Scientist: The starting design is an 85-residue minibinder with this sequence: MREKVKKLLRKAFELAFGGSDEKSYQQILEDAGLFELASKYMPVDERFKRSLANSFEFFHQAMKSEQQEQNAIEDLADIILHAMQ

Its target is a rhodanese-related sulfurtransferase from Flavobacteriales: MKSLSELINDPATHLIDVREPYEVDEVSVDGAENIPMGDVADELEKFKSMEGNIVVFCRSGGRSASVMQFLQQNGVENVTNGGGYADVQAHQK

Predicted starting complex, target first:
């Protein structure tokens, strides 16, 4: 089982920032795609098409925990909560 | 304005936990008055309603504590207030 640091630094991992666009405009995470939490349900097929591990994160981990639970309940089981964007950045090499 | 938005969000969570199982989350937000308030400051189209309802659902389905409810209210208020700018 890969650690969070290993997941974040794996180039095959999908890093997904579920914050609002205005938050990402202020501070972006290198290599992350922005899919705001309110759009996740409408993008479920996109998540299912992602090959590899998925790390979802937000400002502090609360929104992304909810997103992870939703994705797992809908058949996207390869998702990990990365916590806050600063935590993700701290892991990036 | 922030406290007004938070008051309506607390009402929305009260409705969701109070056994309004027949109502969609979008209808719950409507009944709480959130879309009416937002419409005074911005267009409230179906995309906005669906996005907010989805976010509200995520918090409601994941919620286990009063601290999580307060955090959800702050996060949802941020979303609504930014849209109303």

How does the binder sit?

Colleague: All structures and binding outcomes here are computed, not measured. On the binder's fourth helix, Arg50 forms a salt bridge with target Asp42, while Asn54 and Ser55 hydrogen-bond to the backbone of target Gly38. Further along, Phe58 rests against target Met37, Val40, Val67 and Phe70, Phe59 against target Met37 and Arg63, and Ala62 against target Ser66. From the fifth helix, Ile79 meets target Glu20 and His82 meets target Tyr22.

Scientist: What is expected from changing the binder's arginine 50 to leucine?

Colleague: Binding is likely much impaired relative to the start. Leucine is shorter and uncharged, so it cannot keep the salt bridge to target Asp42, which may be why this candidate has no reliable placement on the target.

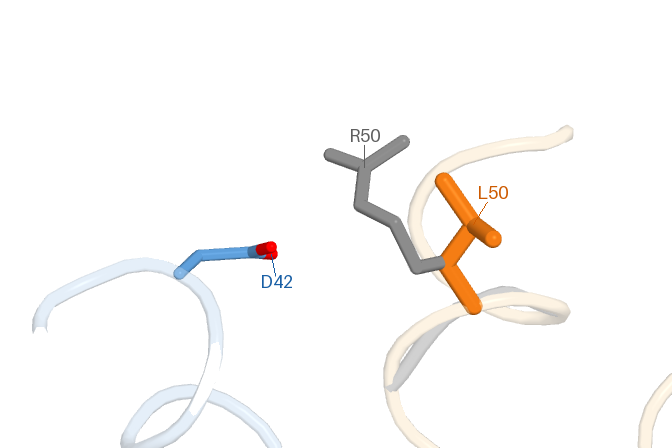
Arginine 50 to leucine is overlaid on the earlier pose near target Asp42, with the old side chain gray, the new one orange and the target blue. The close-ups each come from a single predicted structure, whose polar contacts are dashed; the description keeps to bonds found in a majority of the models.

Scientist: Does histidine 82 to methionine bring stronger binding?

Colleague: No, predicted binding weakens greatly, and the start remains the current lead. The histidine lies against target Tyr22, whereas methionine leaves the whole docking uncertain. A flexible chain may be a poor substitute for a flat, polar ring there.

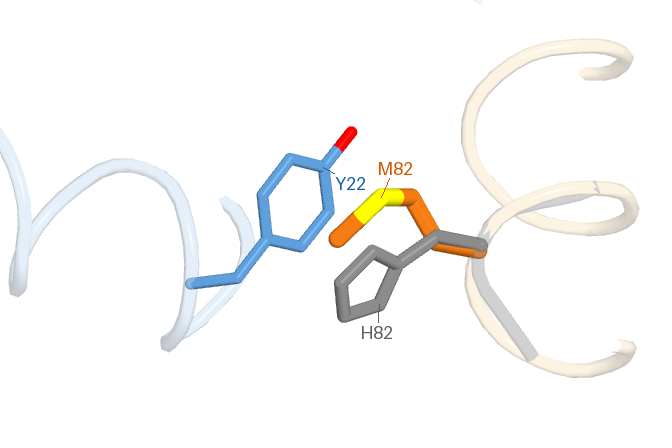
Histidine 82 to methionine is overlaid on the earlier pose beside target Tyr22.

Scientist: In what direction, if any, does alanine 62 to serine move binding?

Colleague: Upward, by prediction, making this the current lead. Serine keeps alanine's contact with target Ser66 and adds a hydrogen bond to it. The backbone of binder Gln61 also gains one to target Gln69. A small hydroxyl-bearing side chain seems to suit this polar spot.

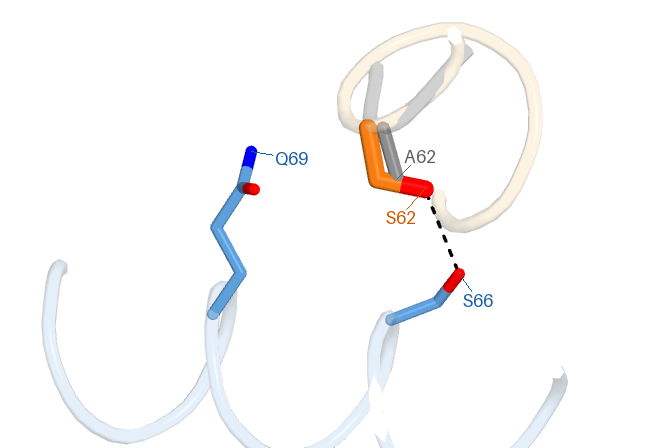
Alanine 62 to serine is shown with target Ser66 and Gln69.

Scientist: Will phenylalanine 58 to asparagine let the binder engage more strongly?

Colleague: No, far less strongly, as modelled. In the current lead, the ring covers target Met37, Val40, Ala41, Val67 and Phe70. With asparagine no dependable complex emerges, probably because a small polar amide cannot cover that hydrophobic patch.

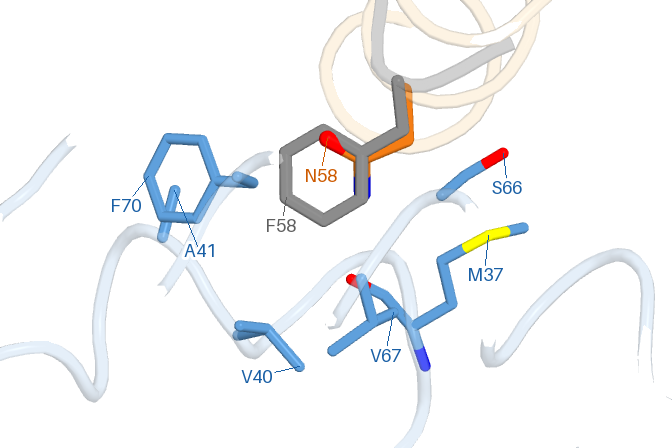
Phenylalanine 58 to asparagine is overlaid on the earlier pose among target Met37, Val40, Ala41, Ser66, Val67 and Phe70.

Scientist: Is glutamate 57 to methionine harmful or helpful?

Colleague: Very helpful, the predictions suggest, and it joins Ser62 in the current lead. Glutamate has no lasting contact with the target, but methionine reaches target Phe70. Trading a charge for a flexible nonpolar chain plausibly suits the rim of the hydrophobic patch.

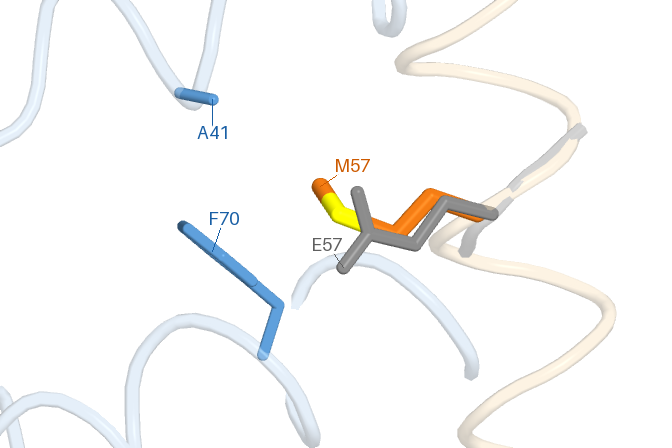
Glutamate 57 to methionine is shown with target Ala41 and Phe70.

Scientist: Is binding preserved, improved or reduced following glutamine 61 to leucine?

Colleague: Predicted binding is reduced, so glutamine stays. The hydrogen bond to target Gln69 survives, since it uses the binder's backbone. Elsewhere, binder Asp75 loses a salt bridge to target Arg59, though that need not be the cause.

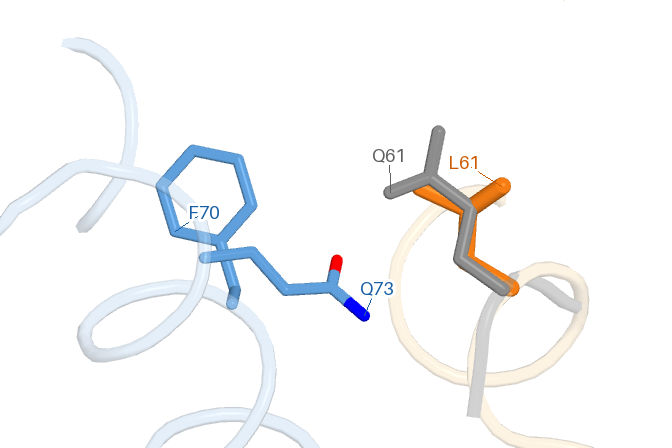
Glutamine 61 to leucine appears with target Phe70 and Gln73.

Scientist: How should phenylalanine 58 to leucine compare with the current lead?

Colleague: Binding is likely much improved, and this candidate takes over. Leucine still meets target Met37, Val40, Val67 and Phe70, but not Ala41. Binder Asn54 gains a hydrogen bond to target Asp42, while binder Met57 loosens against target Phe70. Perhaps the smaller hydrophobic side chain lets the helix settle better while keeping the patch covered.

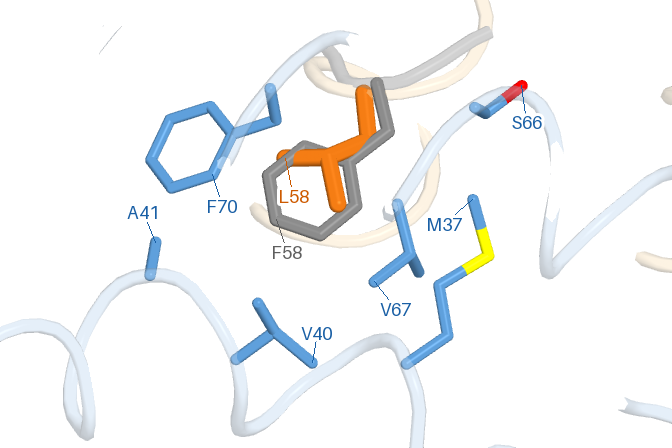
Phenylalanine 58 to leucine is shown among target Met37, Val40, Ala41, Ser66, Val67 and Phe70.

Scientist: Does serine 51 to alanine strengthen binding?

Colleague: No, computed binding roughly matches the current lead, which keeps its serine. That serine only grazes target Gly38 and Asp39. Alanine sits more firmly on Gly38, but so small a contact seems to add little.

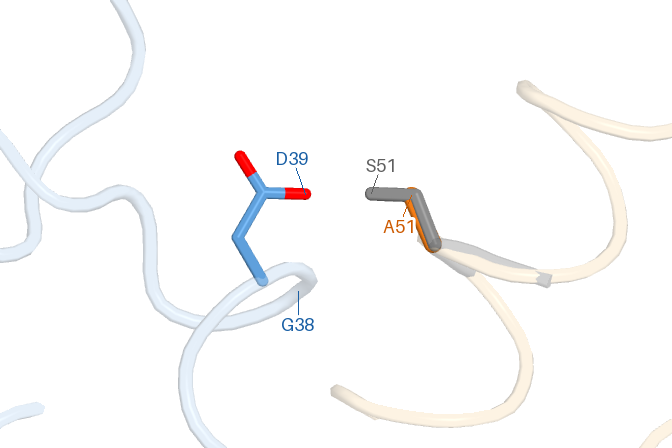
Serine 51 to alanine appears beside target Gly38 and Asp39.

Scientist: Which way, if any, does aspartate 75 to glutamate shift binding?

Colleague: It is expected to stay about level, so aspartate remains. The longer glutamate keeps the contact with target Arg63 and forms salt bridges with both it and target Arg59. The cost of shedding water and restraining flexible chains may offset that attraction.

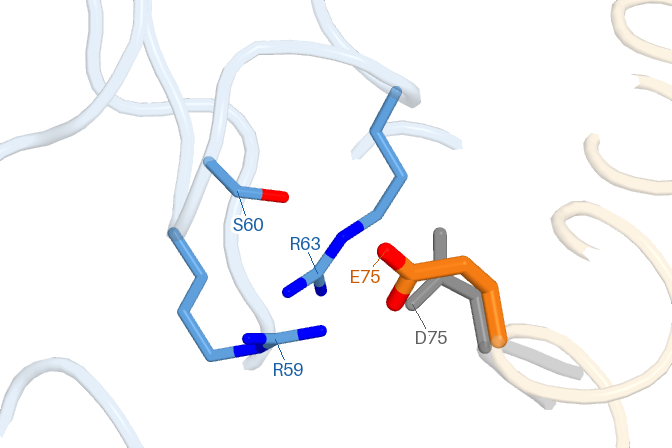
Aspartate 75 to glutamate is shown with target Arg59, Ser60 and Arg63.

Scientist: Will methionine 57 to isoleucine make the binder hold more tightly?

Colleague: No, less tightly, by prediction, so methionine stays. In the current lead it brushes target Ala41 and Phe70, whereas isoleucine makes no consistent contact. Both are hydrophobic, so methionine's unbranched reach may be what matters.

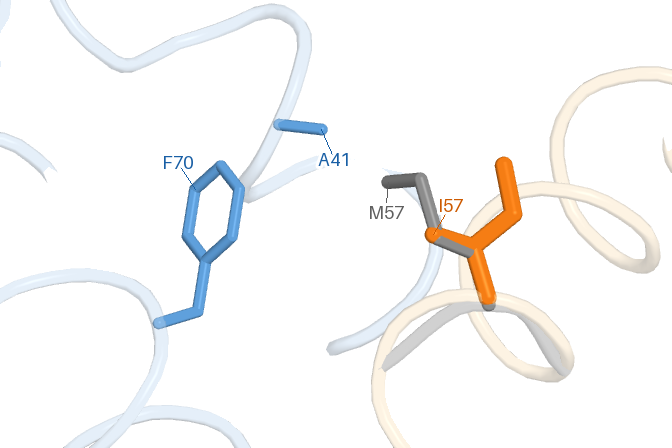
Methionine 57 to isoleucine appears with target Ala41 and Phe70.

Scientist: Does leucine 58 to lysine help or harm?

Colleague: It harms predicted binding severely, and leucine is kept. Leucine nestles against target Met37, Val40, Val67 and Phe70, while the lysine candidate cannot be placed with confidence. Burying a charge on that nonpolar surface is probably too costly.

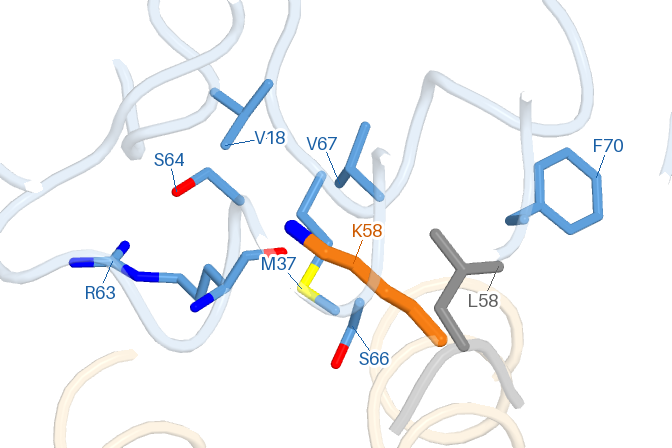
Leucine 58 to lysine is overlaid on the earlier pose among target Val18, Met37, Arg63, Ser64, Ser66, Val67 and Phe70.

Scientist: Does aspartate 21 to glutamate preserve, improve or reduce binding?

Colleague: Modelled binding is preserved, and the replacement is not carried forward. Neither residue makes sustained contact with the target from this binder loop, and the charge is unchanged.

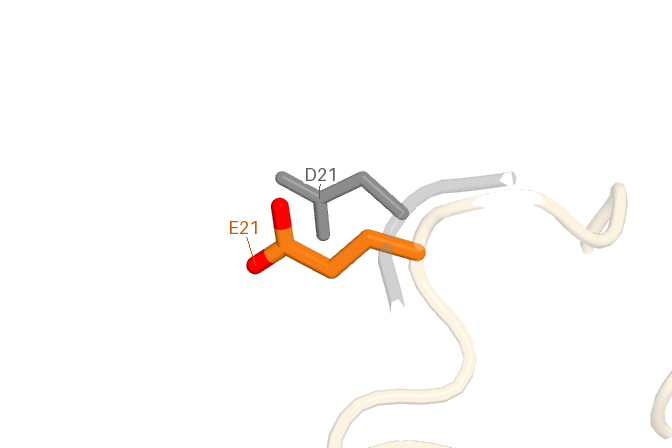
Aspartate 21 to glutamate is shown with no target residue near enough to draw.

Scientist: What is the expectation for aspartate 78 to serine?

Colleague: Binding is likely comparable, leaving the current lead in place. Both side chains only skim target Tyr22 from the fifth helix, and the negative charge appears dispensable.

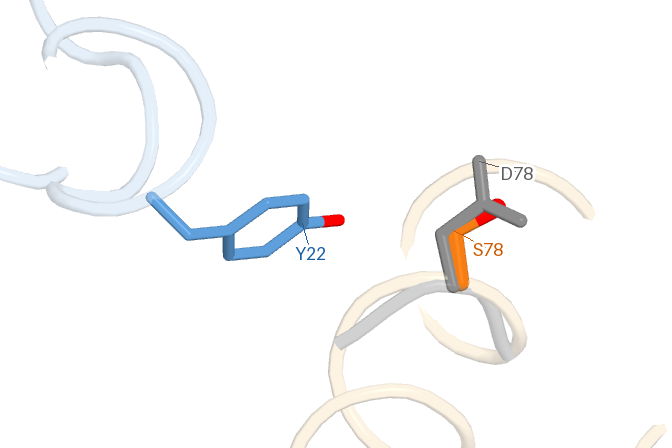
Aspartate 78 to serine appears beside target Tyr22.

Scientist: Does serine 51 to threonine give stronger binding?

Colleague: No, predicted binding is about the same, so serine stays again. Threonine leans on target Gly38, replacing serine's faint contacts with target Gly38 and Asp39. As with alanine, the position seems to tolerate a small residue without rewarding the closer contact.

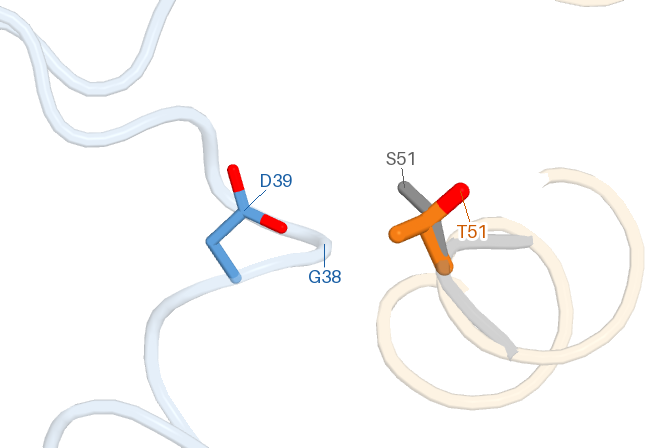
Serine 51 to threonine is shown with target Gly38 and Asp39.

Scientist: Where, if anywhere, does lysine 64 to serine move binding?

Colleague: Computed binding hardly moves, and lysine is retained. It sits in a binder loop, just within reach of target Gln69. Serine loses that marginal contact, which presumably contributes little.

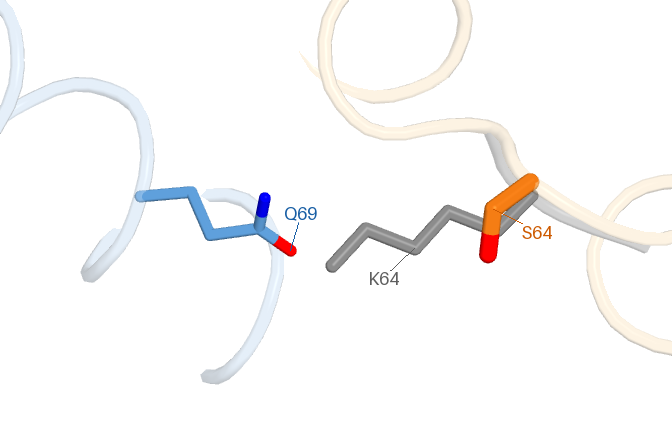
Lysine 64 to serine appears near target Gln69.

Scientist: Will aspartate 78 to tryptophan let the binder engage more strongly?

Colleague: No, less strongly, as modelled, so aspartate stays. Despite its size, tryptophan makes only the same glancing contact with target Tyr22, so the contacts do not explain the drop. Since serine is tolerated, bulk or hydrophobicity is a likelier cause than the lost charge.

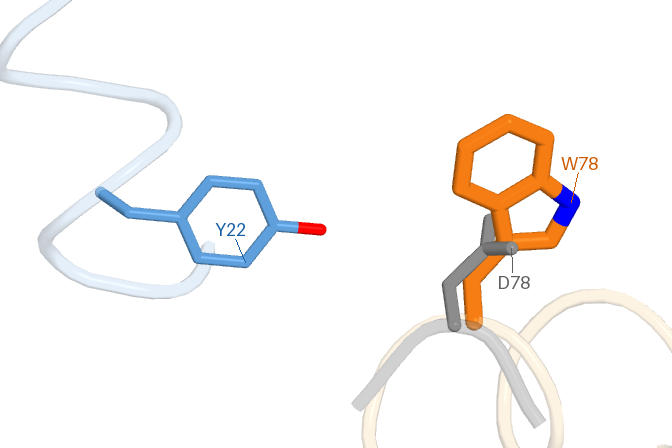
Aspartate 78 to tryptophan is shown beside target Tyr22.

Scientist: Is asparagine 54 to histidine harmful or helpful?

Colleague: Neither, the predictions suggest, and asparagine remains. Histidine still lies against target Gly38 and hydrogen-bonds to its backbone. It gives up the hydrogen bond to target Asp42 but gains contact with target Ala41, possibly an even trade.

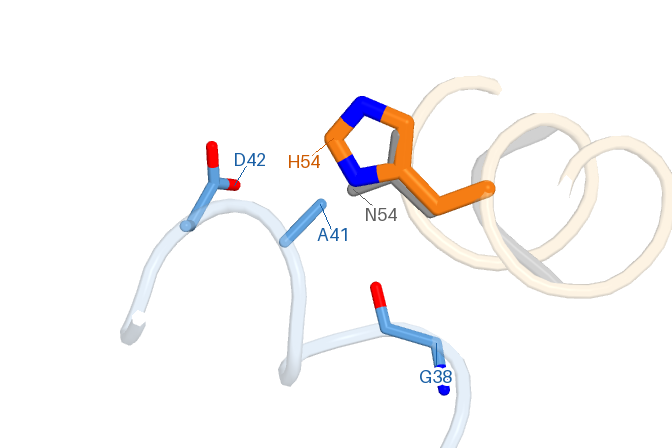
Asparagine 54 to histidine appears with target Gly38, Ala41 and Asp42.

Scientist: Is binding preserved, improved or reduced following isoleucine 79 to asparagine?

Colleague: Preserved, by prediction, with no change of lead. Asparagine rests against target Glu20 as isoleucine does, suggesting that this contact with a charged residue needs no hydrophobic side chain.

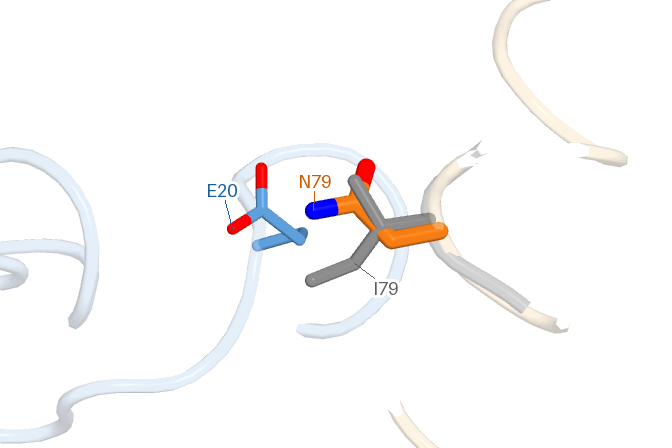
Isoleucine 79 to asparagine is shown beside target Glu20.

Scientist: Which candidate comes out best overall?

Colleague: The one combining alanine 62 to serine, glutamate 57 to methionine and phenylalanine 58 to leucine. It is predicted to bind far better than the start, with a confidently modelled interface. Its sequence is: MREKVKKLLRKAFELAFGGSDEKSYQQILEDAGLFELASKYMPVDERFKRSLANSFMLFHQSMKSEQQEQNAIEDLADIILHAMQ

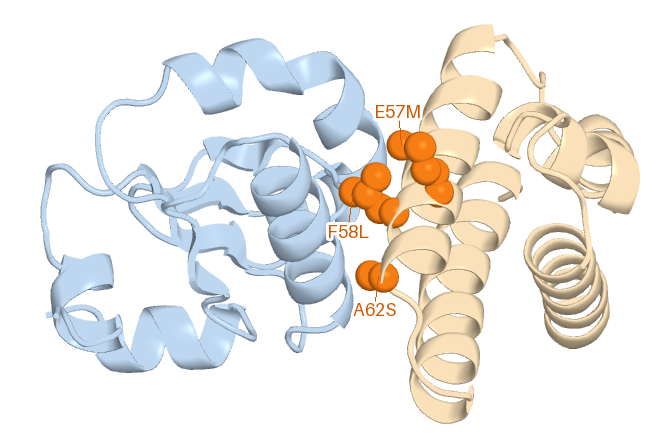
The whole final complex shows the target in pale blue and the binder in pale orange, with side chains that differ from the start as orange spheres.

Scientist: So what does this target want from a binder?

Colleague: The predictions favor hydrophobic cover for target Met37, Val40, Val67 and Phe70. At binder position 58, leucine does this better than phenylalanine, while asparagine and lysine fare very poorly. Next door at 57, methionine is preferred to glutamate or isoleucine.

Around that patch, they favor binder Arg50 for its salt bridge to target Asp42, binder His82 against target Tyr22, and binder Ser62 hydrogen-bonding to target Ser66. Binder position 54 can bond to the backbone of target Gly38 with either asparagine or histidine. Binder Ser55 and Phe59 also line the interface, but no replacement tests them.

The replacements tried at binder positions 21, 51, 64, 75 and 79 make little predicted difference, even with added salt bridges. Nor do the predictions favor hydrophobic residues everywhere: they argue against leucine at binder position 50 or 61, tryptophan at 78 and methionine at 82.